Interviewer: How does a binder grip a mostly helical site where greasy side chains lie among charged ones? Our target is a DUF465 domain-containing protein from Alphaproteobacteria, and our binder is a nanobody.

The target sequence: MVAYDEGAEDFYYGGYAMSLEEMIDELKTKHQALEAAIDEQIHRPHPDDIEIASLKKQKLRIKDEIATITNQ

The starting nanobody: QVQLVESGGGLVQAGGSLTLSCVASGRTSSIKSMGWFRQAPGKEREFVAAIGLLLGDTNYADSVKGRFTISRDDAKNTVYLQMNSLKPEETAVYYCAASPSYSIERLATSPDYWGQGTQVTVSS

The two are predicted to dock like this:
């Protein structure tokens, strides 16, 4: 029972270390923020197509990054 | 309600390096992108670099690509512009800019907030 806390998921030591699971969770949180921003735009009387396109591009980049990290 | 304060400007020799900083304060949670512009004497203000604060995506003016790097420190609400291989024609007042838009392309054309500017002088 040696692999759980000491280094199985944390590769770095100090004030800036992140596990792989924490990295994925952070990316998922950003993905959710982008979805909420897109929904807010779409429900406006005059949605901003340029802003929506930027949000969708950022959302796709996060999806691709998660897939790369998880080999999907 | 958003204030941008630049620092790090000064005199540098051609070929030298300089790092500018921009600290955002006030209602900074509404800011989604930040960037740098510059204005040389007798010229219009021009875009230099932008960074999206969510993903760290960047865009650069063609004239600075490969020599300048924009970066951020989210914990300090600060963006940086590392300028390498500086040329005399890059002498200008450099301005920090910010926008509530997630689009760094919109920041490049119409930012909402501006700093006071910091002078960069590149001597030959």
């Amino acid at each position: 029972m040696v692999a759980y806390d000491e280094g199985a998921e944390d590769f770095y030591y100090g004030g800036y270390a992140m596990s792989l699971e924490e990295m994925i969770d952070e990316l998922k949180t950003k993905h959710q923020a982008l979805e909420a921003a897109i929904d807010e735009q779409i429900h406006r009387p005059h949605p901003d197509d340029i802003e929506i396109a930027s949000l969708k591009k950022q959302k796709l980049r996060i999806k691709d990054e998660i897939a790369t990290i998880t080999n999907q | 309600q958003v204030q941008l304060v630049e620092s790090g400007g000064g005199l540098v020799q051609a070929g030298g390096s300089l790092t500018l900083s921009c600290v955002a304060s006030g209602r900074t949670s509404s800011i989604k992108s930040m960037g740098w512009f510059r204005q040389a004497p007798g010229k219009e203000r021009e875009f230099v670099a932008a960074i999206g604060l969510l993903l760290g995506d960047t865009n650069y003016a063609d004239s600075v690509k490969g020599r300048f790097t924009i970066s951020r420190d989210d914990a300090k609400n600060t963006v940086y512009l590392q300028m390498n291989s500086l040329k005399p024609e890059e002498t200008a007042v450099y301005y920090c800019a910010a926008s509530p838009s997630y689009s760094i392309e919109r920041l490049a054309t119409s930012p909402d907030y501006w700093g006071q500017g910091t002078q960069v002088t590149v001597s030959s």

Designer: It has to cover hydrocarbon without burying unpaired charges. Every structure and outcome we discuss is computed, and none is measured. Numbering is sequential along each chain, with no antibody scheme.

Interviewer: The first variant combines L54I and G56E in the binder's CDR2. Leu54 rests on target Lys30 and Leu34, with a backbone hydrogen bond to Lys30, while Gly56 has no stable partner. What happens?

Designer: The prediction hardly moves, so the starting design remains the current lead. Ile54 keeps the same contacts, and Glu56 only grazes target Tyr13.

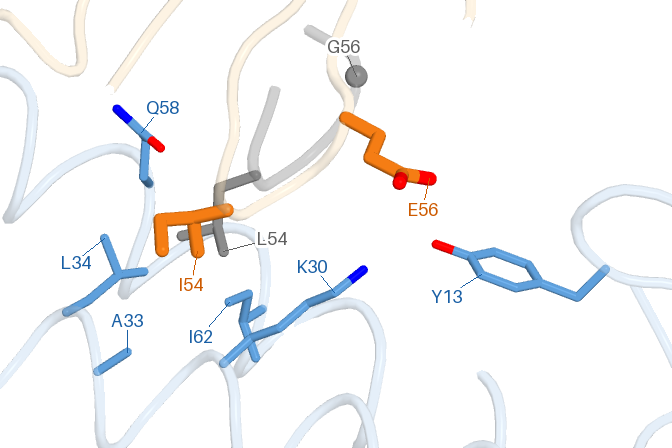
L54I and G56E, old side chains gray and new orange, with target residues including Tyr13, Lys30 and Leu34 in blue. In every panel, a dashed line is a polar contact in that particular model; only those that persist from model to model count as bonds in the text.

Interviewer: And D57N with R106E? Asp57 brushes target Gln58 and Arg61. In CDR3, Arg106 forms a salt bridge with target Asp48 and leans on Ile50.

Designer: The pair ranks worse, with no reliable placement. Glutamate probably repels target Asp48, though neither swap is isolated.

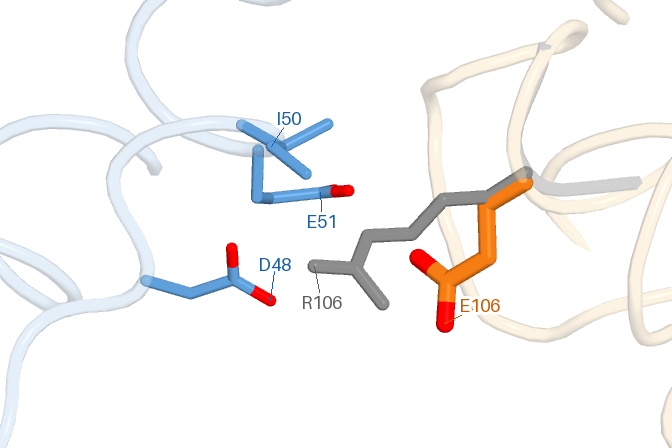
R106E overlaid on the earlier pose, with target Asp48, Ile50 and Glu51.

Interviewer: What about L55Q, where the binder's CDR2 leucine lies against target Gln58, Arg61 and Ile62?

Designer: Predicted affinity falls, and the binding mode becomes uncertain. A polar amide may be a poor substitute for buried hydrocarbon.

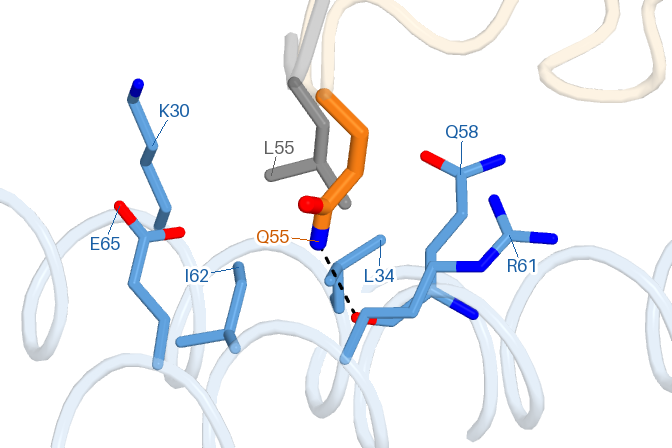
L55Q with target residues including Gln58, Arg61 and Ile62.

Interviewer: Take S101Y and S103H in CDR3. Ser101 hydrogen-bonds to target Glu51, and Ser103 skims target Ile50, Glu51 and Ser54.

Designer: The modelled interface improves, and both swaps carry forward. In a shifted pose, Tyr101 lies against target Glu51. His103 makes a backbone hydrogen bond to that glutamate, and both touches and hydrogen-bonds to target Ser54. The rings plausibly fill space that serines leave empty.

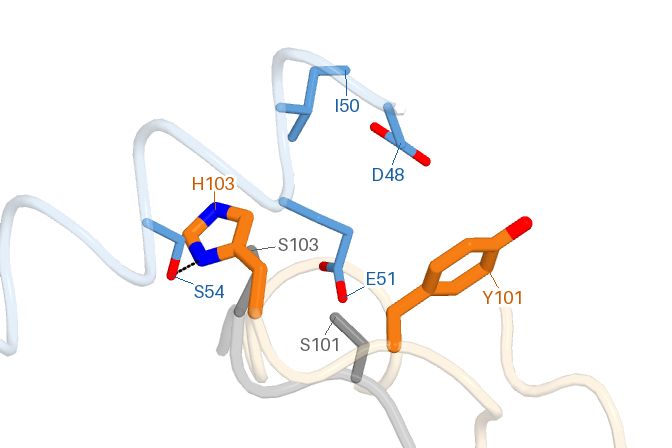
S101Y and S103H with target Asp48, Ile50, Glu51 and Ser54.

Interviewer: How about Y101E with Y102F? Tyr101 covers target Glu51, while Tyr102 meets target Ala37 and Leu55 and has a backbone hydrogen bond to Glu51.

Designer: That ranks far worse and yields no convincing complex. An acid near target Asp48 and Glu51 is a likely cause, but losing the Tyr102 hydroxyl could contribute.

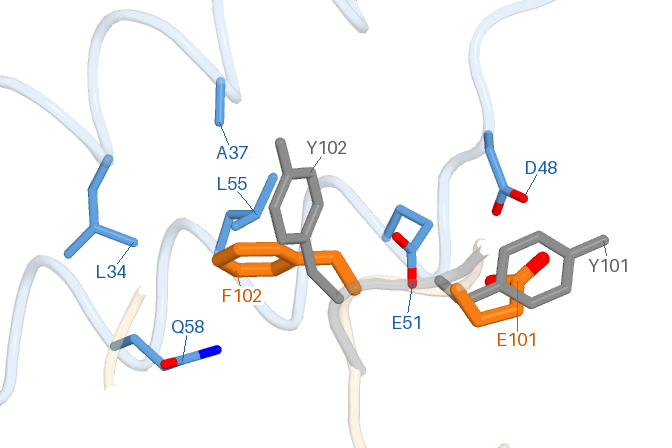
Y101E and Y102F overlaid on the earlier pose, with target Ala37, Asp48, Glu51 and Leu55.

Interviewer: And L54K with L55K? Binder Leu54 now touches target Ala33 and Leu34, and binder Leu55 touches target Lys30, Leu34 and Gln58.

Designer: Predicted affinity falls sharply, leaving no dependable pose. The lysines would presumably bury charge on a hydrophobic patch, beside the target's positive Lys30.

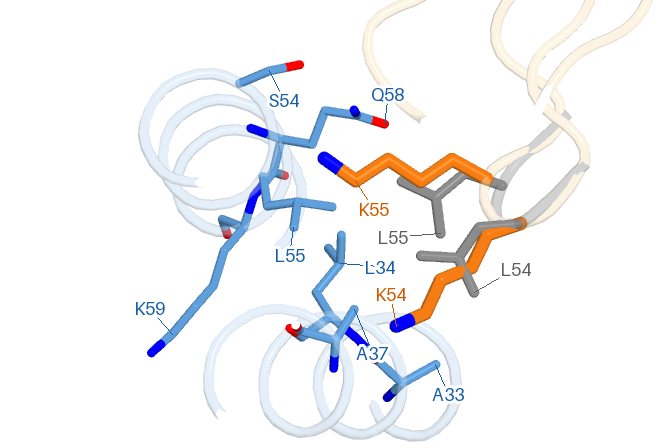
L54K and L55K overlaid on the earlier pose, with target Ala33, Leu34 and Gln58.

Interviewer: What does S110G do? Ser110, in CDR3, has no lasting target contact.

Designer: It ranks about level and is not kept. Glycine makes no lasting contact either.

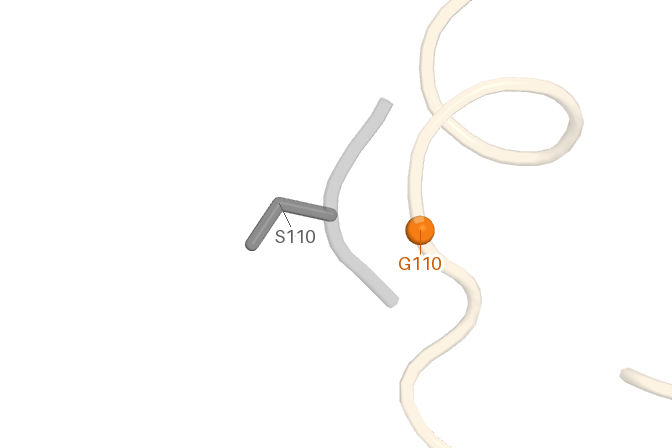
S110G, with no target residue close enough to draw.

Interviewer: Consider D57E and A108K. Asp57 grazes target Gln58, and Ala108, in CDR3, has no regular partner.

Designer: This comes out ahead in the prediction and becomes the current lead. Glu57 still only grazes Gln58, and Lys108 finds no steady partner, so the contacts don't explain the gain.

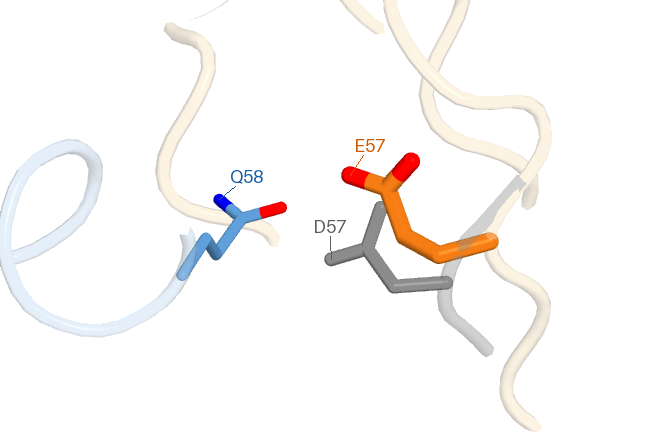
D57E with target Gln58.

Interviewer: What of L55S with Y101I? The leucine sits against target Lys30, Leu34 and Gln58, the tyrosine against target Glu51.

Designer: They come out far behind in the prediction, without a trustworthy pose. Serine probably gives up hydrophobic packing, though the missing ring may also matter.

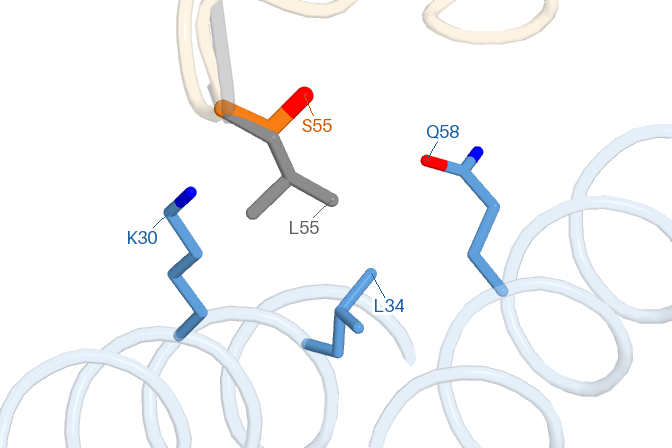
L55S overlaid on the earlier pose, with target Lys30, Leu34 and Gln58.

Interviewer: And R106I? Arg106 now forms salt bridges with target Asp48 and Glu51 while resting on Ile50.

Designer: It ranks far worse, and its placement is unresolved. Isoleucine cannot pair with either acid, which suggests that hydrocarbon alone is insufficient here.

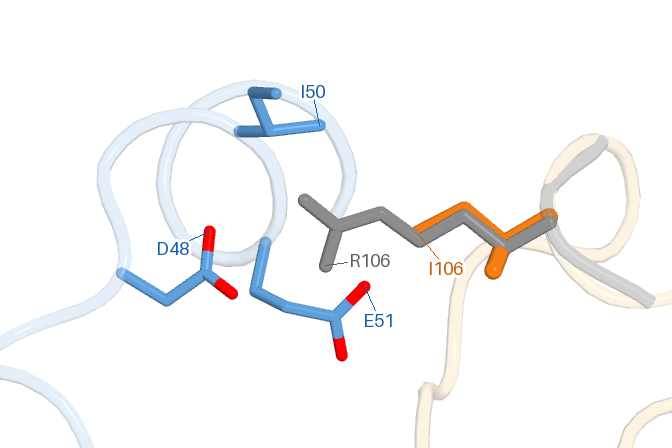
R106I overlaid on the earlier pose, with target Asp48, Ile50 and Glu51.

Interviewer: How do Y101W and Y102N fare? Both tyrosines engage target Glu51, and Tyr102 also reaches target Ala37 and Leu55.

Designer: Predicted affinity holds about steady, so the tyrosines stay. Trp101 spans target Asp48 and Glu51. Asn102 loses target Ala37, keeps target Leu55 and the backbone bond, and adds a hydrogen bond to Glu51. Binder Arg106 loses its Glu51 bridge, so gains and losses may cancel.

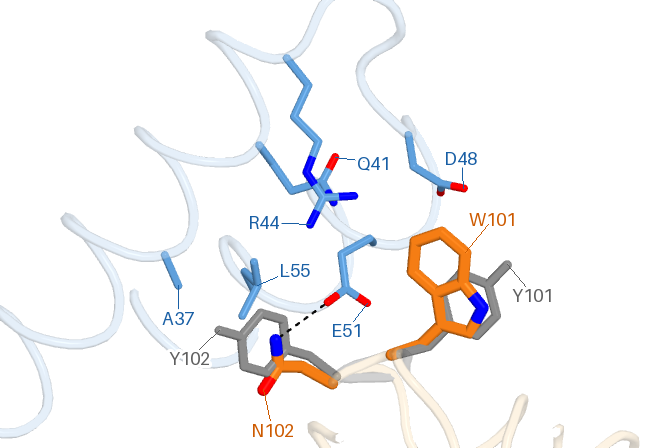
Y101W and Y102N with target Ala37, Asp48, Glu51 and Leu55.

Interviewer: What about reverting with H103S? His103 contacts target Ile50 and Ser54, with hydrogen bonds to Ser54 and Glu51.

Designer: The modelled interface deteriorates. Serine retains only the backbone bond to target Glu51, binder Arg106 loses its bridge to that acid, and the CDR2 contacts rearrange. Histidine thus helps in its own right, probably through its reach to target Ile50 and Ser54.

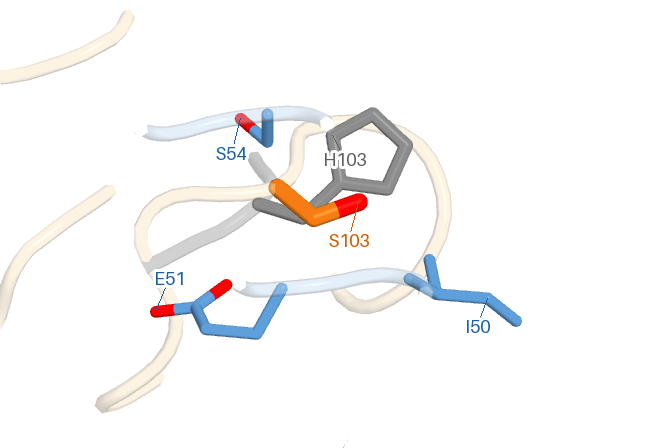
H103S with target Ile50, Glu51 and Ser54.

Interviewer: And R106Y, replacing the arginine that pairs with target Asp48 and Glu51?

Designer: Predicted affinity falls steeply. Tyr106 hydrogen-bonds to target Asp48 and touches Ile50 and Glu51, but apparently cannot replace the positive charge. Binder Leu54 also loses target Ala33, and His103 its hydrogen bond to target Ser54.

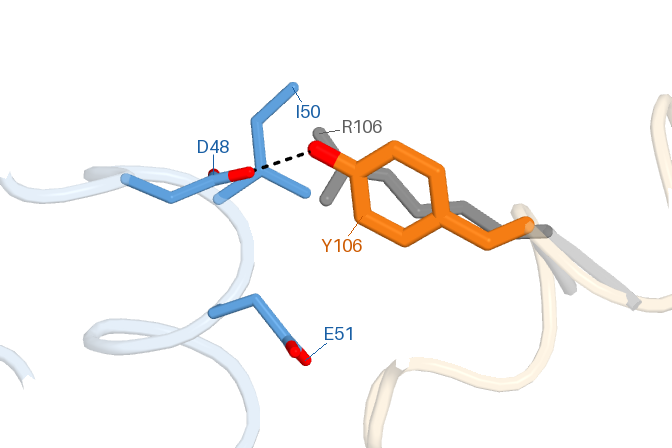
R106Y with target Asp48, Ile50 and Glu51.

Interviewer: What does L55F do where the binder's leucine meets target Lys30, Leu34 and Gln58?

Designer: It ranks far worse, with no credible placement. Phenylalanine is hydrophobic too, so its bulk or flat shape is the likely problem.

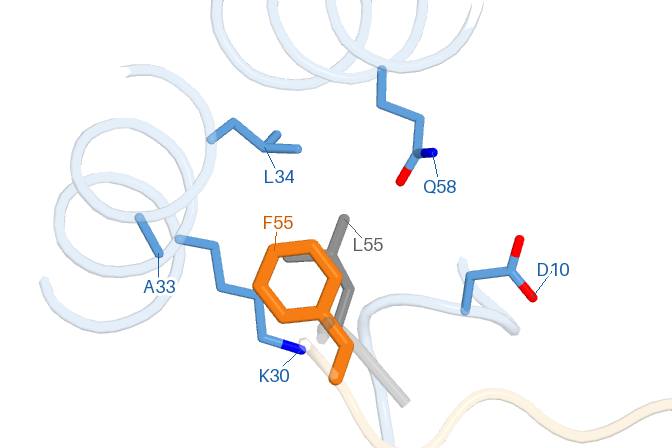
L55F with target residues including Lys30, Leu34 and Gln58.

Interviewer: Suppose Y101W comes with Y102T. Again both tyrosines engage target Glu51, and Tyr102 lies against target Ala37 and Leu55.

Designer: That variant comes out behind in the prediction. Trp101 covers target Asp48 and Glu51. Thr102 keeps target Leu55 and hydrogen-bonds to Glu51, Ser54 and Gln58, but loses Ala37. Elsewhere, binder Arg106 loses its bridge to target Glu51, His103 its hydrogen bond to target Ser54, and Leu54 its contact with target Ala33. Those losses may outweigh the new bonds.

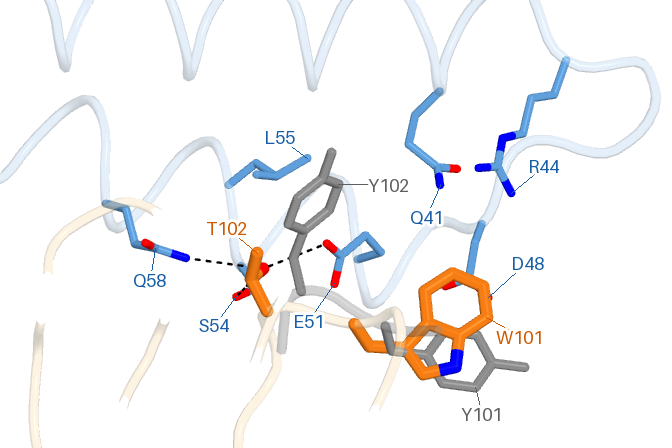
Y101W and Y102T with target residues including Asp48, Glu51, Ser54 and Gln58.

Interviewer: And L55I, replacing the leucine that touches target Lys30, Leu34 and Gln58?

Designer: Predicted affinity rises greatly, making this the current lead. Ile55 touches the same residues, so the contacts alone don't explain it. Branching nearer the backbone may give a snugger fit.

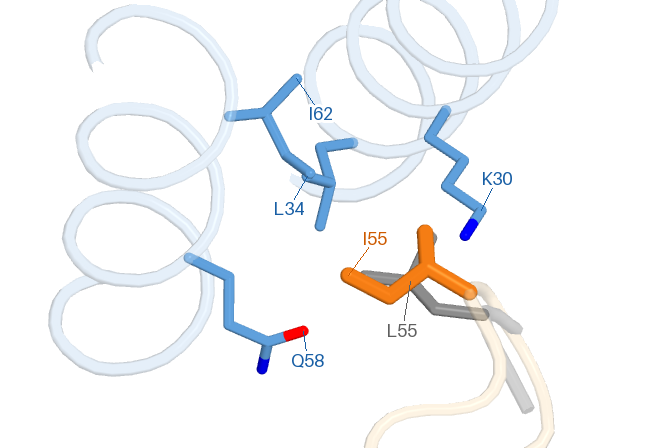
L55I with target Lys30, Leu34, Gln58 and Ile62.

Interviewer: How about L54M with H103L? Leu54 rests on target Ala33 and Leu34, while His103 contacts target Ile50 and hydrogen-bonds to Glu51 and Ser54.

Designer: The modelled interface deteriorates badly, and no clear pose emerges. A leucine side chain cannot hydrogen-bond to target Ser54, which may matter, but the flexible methionine could share the blame.

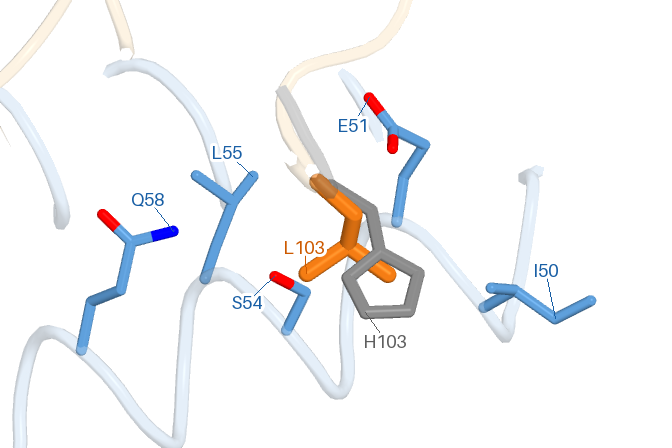
H103L overlaid on the earlier pose, with target Ile50, Glu51 and Ser54.

Interviewer: Which design ranks best overall?

Designer: The one carrying L55I, D57E, S101Y, S103H and A108K. It ranks far better than the start, and its interface is predicted with moderate confidence.

Its sequence: QVQLVESGGGLVQAGGSLTLSCVASGRTSSIKSMGWFRQAPGKEREFVAAIGLLIGETNYADSVKGRFTISRDDAKNTVYLQMNSLKPEETAVYYCAASPYYHIERLKTSPDYWGQGTQVTVSS

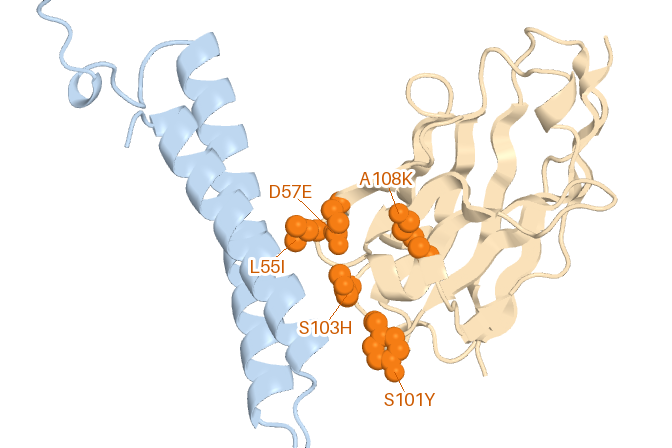
The whole final complex, target pale blue and binder pale orange, with side chains that differ from the start as orange spheres.

Interviewer: So what does this target want from a binder?

Designer: In CDR2, the predictions favor aliphatic side chains around target Leu34: leucine at 54 and especially isoleucine at 55, where variants with polar, charged or aromatic replacements all fall behind. In CDR3, they favor an aromatic ring at 101 over target Glu51, Tyr102 against target Ala37 and Leu55, and His103 bonding to target Ser54, although Asn102 is tolerated alongside Trp101. They also favor Arg106 pairing with target Asp48 and Glu51, and argue against removing that positive charge or placing acids opposite those two carboxylates.